Side-chain edits in a minibinder against a putative tRNA methyltransferase

The target is a putative tRNA (cytidine(34)-2'-O)-methyltransferase.

Target sequence: MDSRTRRRPHSFVEPVDIDASRGDEGPRVNIVLVEPEIPQNTGTIVRLAAATRCPLHLVEPLGFELSERAIRRAGLDYWQHASVTTYPSYKALRDAHPDGRFWFTSKKAKRLYTSVTYRPDDFLVFGRETTGLPEEMIAADPERCIGIPMFGPVRSLNLANAVSVVVYEALRQLRGF

Starting binder sequence: PKEQRKALVRANNRLFSLGAELGFISDEDYAAYNRISAAFDDLFRAEGFTEAEFQEVLGQLQDLADKLAGHLAEERQ

All structures and outcomes here come from computer prediction, not from experiment.

Step 1 is S37V, in the binder's second helix, where the serine only grazes target Q40. The edit is predicted to strengthen binding and is carried forward. V37 packs against Q40, probably because its branched, nonpolar side chain covers more of the glutamine than a small hydroxyl can.

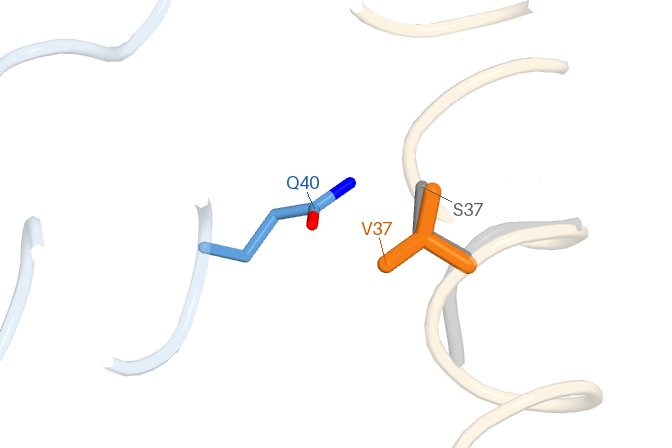
S37V beside target Q40, with the old side chain in gray, the new one in orange and target residues in blue. Here and below, any dashes link polar atoms that lie close in one sampled model; some don't hold up in repeat predictions, and the text doesn't count them.

Step 2 makes A20V in the first helix, where the alanine rests on target A70 and R73. Predicted binding is about the same as for the best design so far, so alanine stays. Valine also reaches target R69, but binder L22 loses its backbone hydrogen bond to R73. The gain and the loss may cancel.

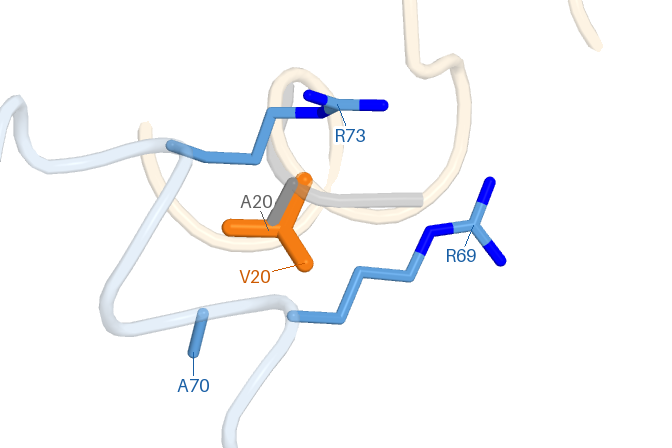
A20V with target R69, A70 and R73.

Step 3 combines F16W and G23D. F16, in the first helix, lies against target P39, A70 and A74, while G23, in the following loop, just brushes target R69 and R73. Together the edits are predicted to strengthen binding, and both are kept. W16 retains the old contacts and adds target Q40 and F64, and D23 forms salt bridges with both arginines, although binder G19 and A20 lose contacts with R73. A larger ring plausibly fills the surface better, and a carboxylate suits the positive arginines, but neither edit can be credited alone.

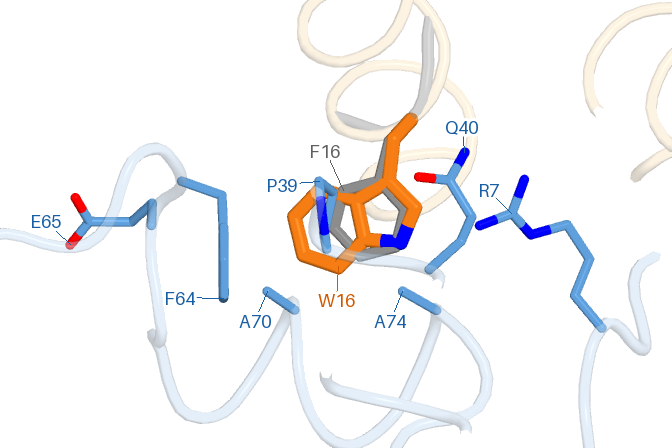
F16W, with the old binder laid onto the new pose, among target P39, Q40, F64, A70 and A74.

Step 4 tries A20I, at an alanine that now packs only against target A70. The prediction hardly moves, and the edit is dropped. Isoleucine touches target R69, A70 and R73, with backbone hydrogen bonds to both arginines. As with valine, the added contacts bring no advantage, which suggests that alanine is already large enough.

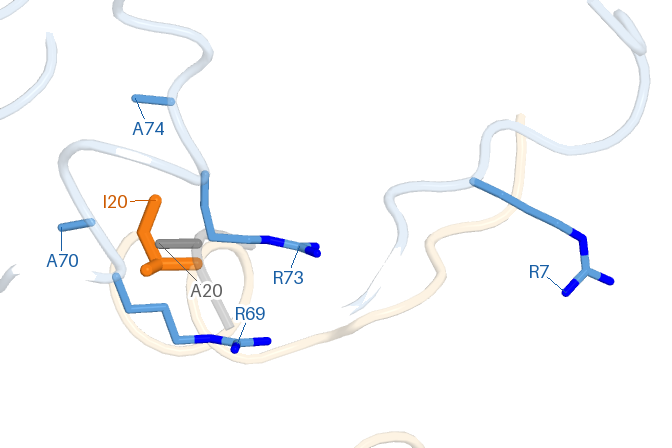
A20I near target R69, A70, R73 and A74.

Step 5 is A46Q, in the loop after the second helix, where the alanine has only glancing contact with target R155. Predicted binding is essentially unchanged, so A46 remains. Glutamine engages R155 no better, and its extra length probably extends into solvent.

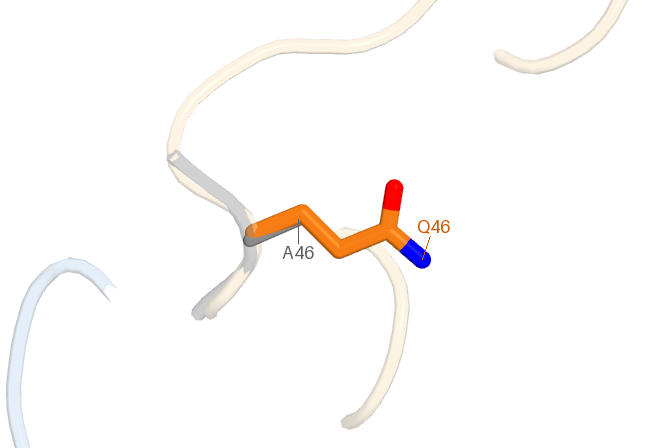
A46Q, with no target residue close enough to be drawn.

Step 6 pairs Y33T with V37S in the second helix. Both old residues meet target Q40, the tyrosine through a hydrogen bond and the valine through packing. The pair is predicted to weaken binding and is discarded. T33 has no lasting target contact, and S37 scarcely reaches Q40. Both side chains seem too small to hold the glutamine. Undoing step 1 probably explains some of the loss, but the share due to Y33T is unknown.

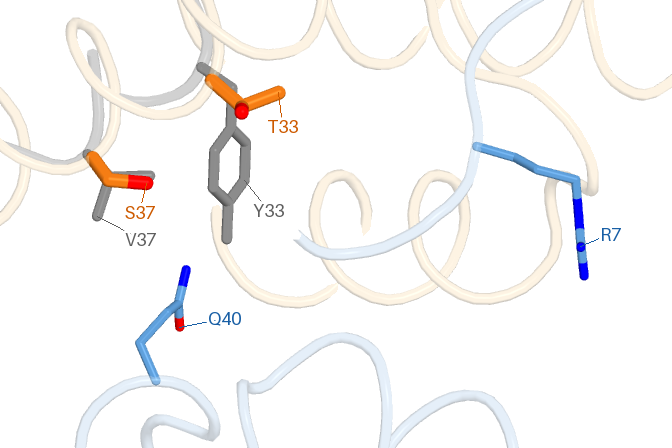
Y33T and V37S with target R7 and Q40.

Step 7 makes F44Q near the end of the second helix. The phenylalanine packs against target I38, E129 and T130 and has a backbone hydrogen bond to target R155. Modelled binding stays level, and F44 is retained. Glutamine keeps the backbone bond and loses the packing, while binder K2, V9 and G19 gain contacts with target T131, E37 and R73, respectively. Either these compensate or the ring contributes less than its contacts suggest.

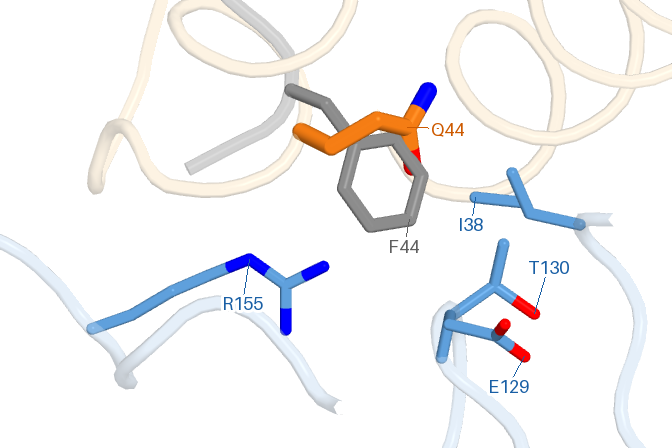
F44Q with target I38, E129, T130 and R155.

Step 8 brings F24K and D41N. F24, in the loop between the helices, has no stable contact with the target, and D41, in the second helix, hydrogen-bonds to target N158. The edits are predicted to weaken binding greatly, and neither is kept. The binder cannot be placed reliably, so its new contacts are unknown. Lysine might disturb the binder's own packing, or position 41 might need its negative charge, but these possibilities cannot be separated.

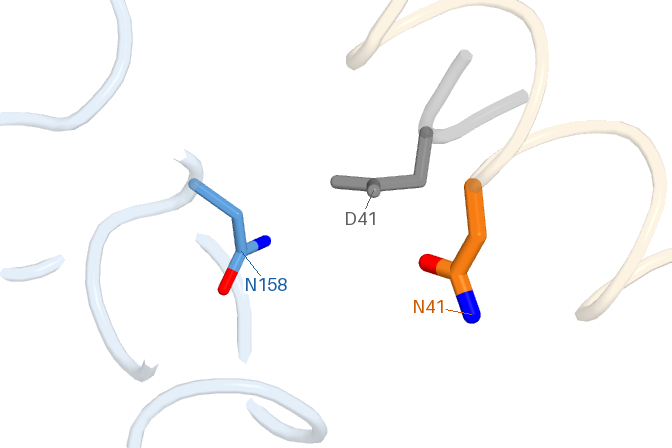
D41N with target N158.

Step 9 is Y30F, at a second-helix tyrosine that leans on target H10. No real change in binding is predicted, and tyrosine stays. Phenylalanine, which lacks the hydroxyl, makes no persistent target contact, so the contact with H10 appears dispensable.

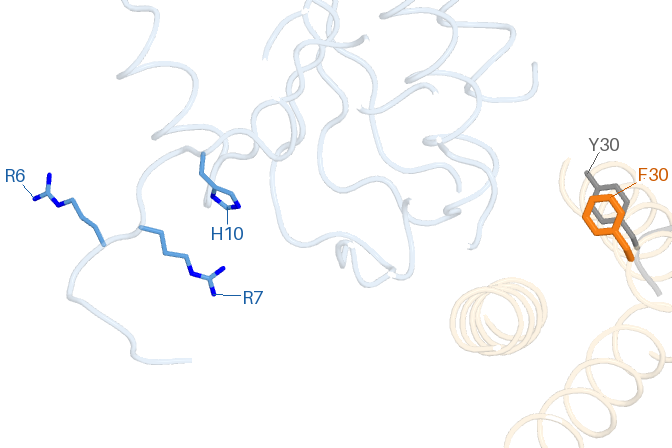
Y30F near target R6, R7 and H10.

Step 10 combines I25D and D41H. Loop residue I25 lightly touches target S3 and R4, and D41 has its hydrogen bond to target N158. This combination is predicted to weaken binding sharply and is set aside. D25 finds no steady partner, and H41 packs against target Q40 instead of bonding to N158. Binder Y33 also loses its hydrogen bond to Q40, and binder R45 its packing on target L157. The bulkier histidine may upset these polar pairings, though the new charge at position 25 could also contribute.

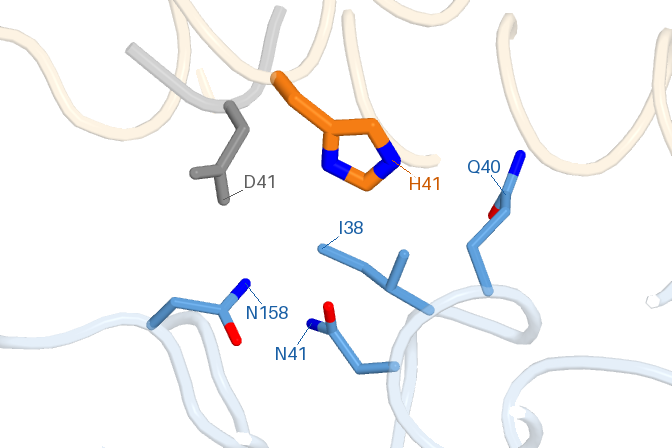
D41H among target I38, Q40, N41 and N158.

Step 11 makes R45N at the end of the second helix. The arginine packs against target L157 and N158, and its backbone hydrogen-bonds to the backbone of target R155. This edit is predicted to strengthen binding and joins the best design so far. N45 keeps the backbone bond and both packs against and hydrogen-bonds to target S156. Elsewhere, binder D41 gains packing on N158, and binder L22 a backbone hydrogen bond to target R69. The benefit could come from the new contacts or from removing a long, positive side chain near R155.

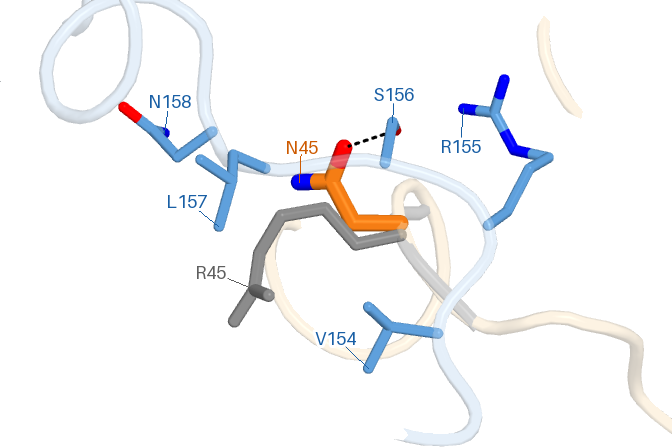
R45N beside the target stretch from V154 to N158.

Step 12 tries E21M in the first helix, where the glutamate has a backbone hydrogen bond to target R69. Predicted binding holds steady, and E21 remains. Methionine makes the same bond, as is reasonable for a contact that does not use the binder's side chain.

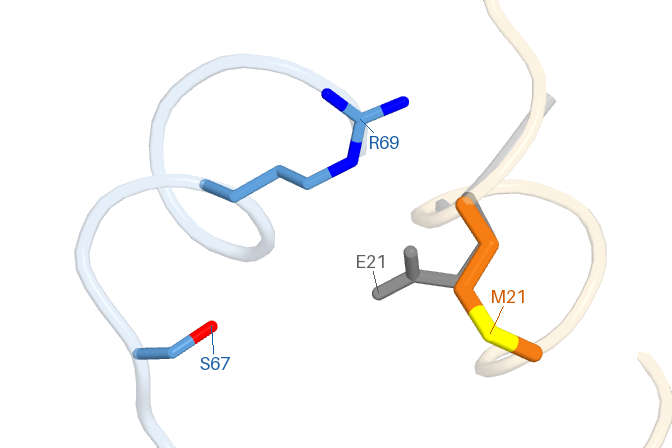
E21M with target S67 and R69.

Step 13 is F44D, replacing the ring that lies against target I38, E129 and T130. It is predicted to weaken binding by a large margin and is rejected. The backbone bond to target R155 survives, but the packing goes, and binder R5, W16 and L22 lose contacts with target R155, F64 and R69, respectively. Glutamine gave up the ring's packing without a penalty, so charge is the likelier cause: aspartate puts a carboxylate near acidic E129 and nonpolar I38.

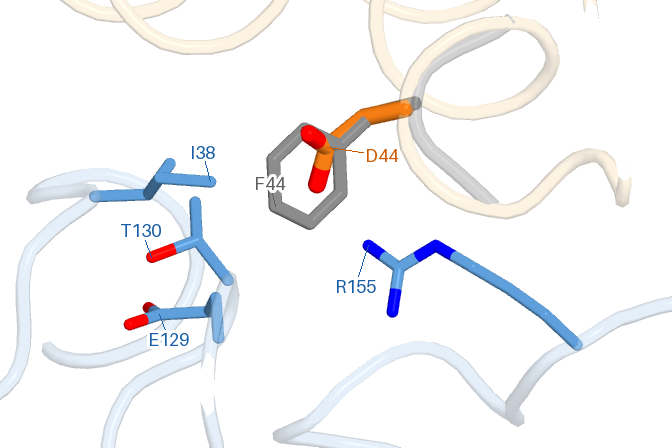
F44D with target I38, E129, T130 and R155.

Step 14 makes N45T, at the asparagine that bonds to target S156 and to the backbone of target R155. The computed outcome is about the same, so asparagine stays. Threonine keeps only the backbone bond. The S156 contacts therefore look optional, and the gain in step 11 may owe more to removing arginine.

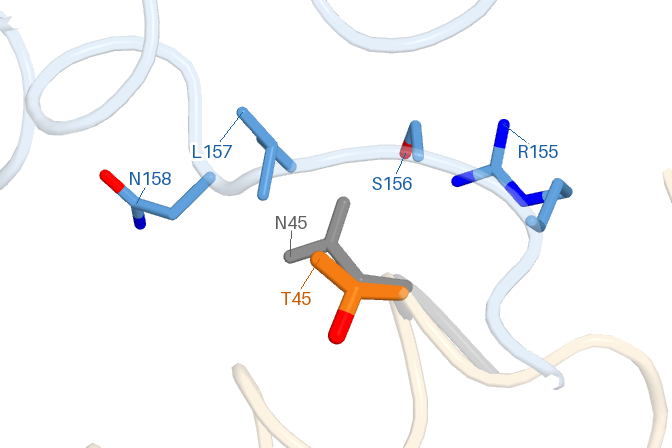
N45T with target R155, S156, L157 and N158.

Step 15 is I25L, at a loop residue that only skims target R73 in the best design so far. The swap is predicted to be neutral and is not adopted. Leucine has no regular target contact, which fits a similar side chain sitting at the edge of the interface.

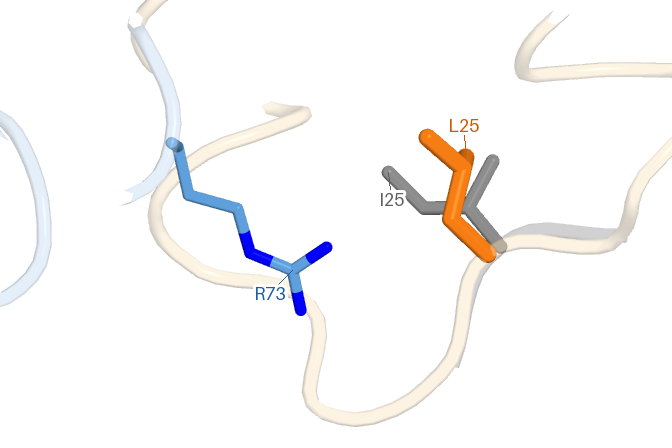
I25L near target R73.

Step 16 pairs D41I with N45D. D41 packs against and hydrogen-bonds to target N158, while N45 engages target S156 and the R155 backbone. The pair is predicted to weaken binding, and both edits are dropped. I41 makes only faint contact with target I38, N41 and N158. D45 takes over the bond and packing with N158 but loses R155 and S156. Farther away, binder N13 and W16 lose some packing, while W16 gains a bond to the backbone of target E65, and binder I25 and Y30 reach target R73. Isoleucine's side chain cannot hydrogen-bond, and the binder may settle into a poorer fit, but the loss cannot be assigned to one edit.

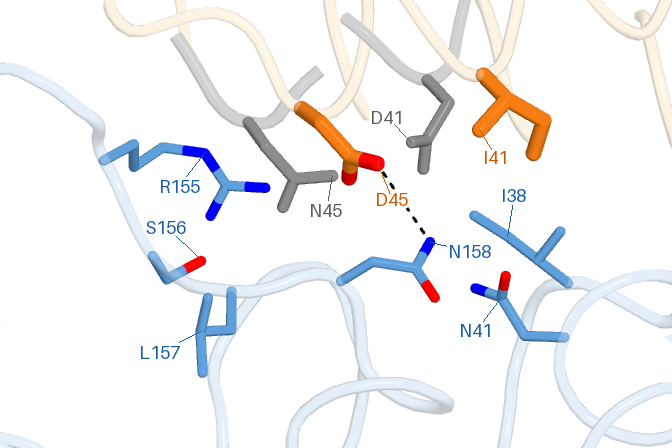
D41I and N45D with target I38, N41 and R155 to N158.

Step 17 tries F44M, again at the phenylalanine against target I38, E129 and T130. Binding is predicted to be much the same, and F44 stays. Methionine keeps the I38 packing and the backbone bond to target R155, and binder K2 gains contact with target T131. Together with glutamine, it suggests that this position accepts various sizeable, uncharged side chains.

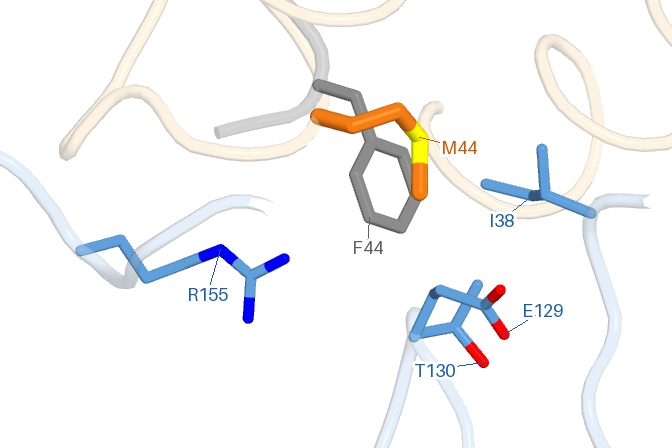
F44M with target I38, E129, T130 and R155.

Step 18 repeats A46Q, now next to binder N45, with the alanine still at the fringe of target R155. Predicted binding again shows no clear shift, and the edit is left out. Glutamine only grazes R155, so the changed neighbor seems to give it no new role.

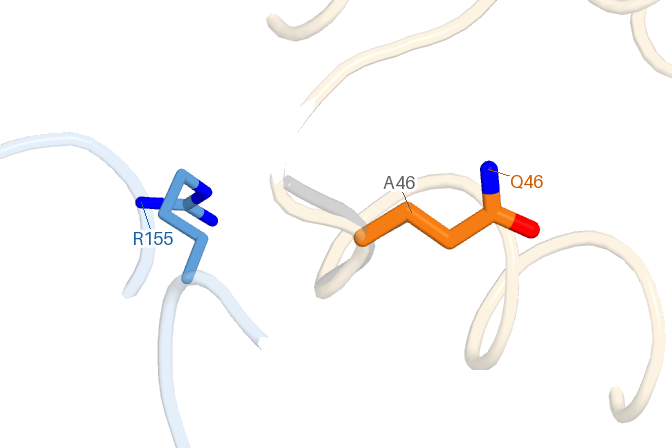
A46Q beside target R155.

The best design overall carries F16W, G23D, S37V and R45N. It is predicted to bind far more strongly than the start, and its interface is modelled with confidence.

Final binder sequence: PKEQRKALVRANNRLWSLGAELDFISDEDYAAYNRIVAAFDDLFNAEGFTEAEFQEVLGQLQDLADKLAGHLAEERQ

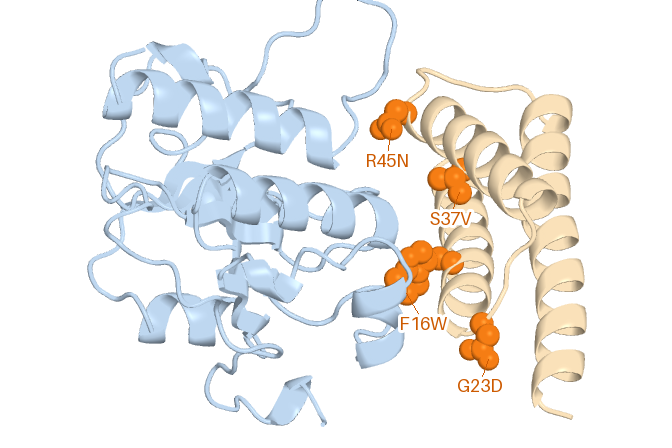
The whole final complex, with the target in pale blue, the binder in pale orange and the side chains that differ from the start as orange spheres.

The predictions favor a binder that surrounds target I38, P39 and Q40 with packing and hydrogen bonds. On the binder, valine is preferred to serine at 37, alongside Y33, which bonds to Q40. Binder V9 and F40 cover target I38, N12 bonds to Q40, and N13 bonds to the backbone of target E37 and G63, though these binder positions are not varied here. Toward the target helix bearing R69, A70 and R73, the favored combination is a large aromatic at binder position 16 and an acid at 23, tested only together. In the final complex, D23 has a salt bridge to R69 and a backbone hydrogen bond to R73.

Along the target loop from R155 to N158, the predictions favor a small, neutral polar residue at binder position 45, asparagine or threonine, with its backbone bond to R155 intact. Position 44 does about equally well with phenylalanine, methionine or glutamine, and aspartate is the residue to avoid there. At 41, aspartate is the cautious choice for pairing with N158: every variant replacing it is predicted to bind more weakly, though each also carries a second edit. Shrinking 33 and 37 together is also disfavored, while extra bulk at 20 or 46 and the single swaps at 21, 25 and 30 offer no predicted gain.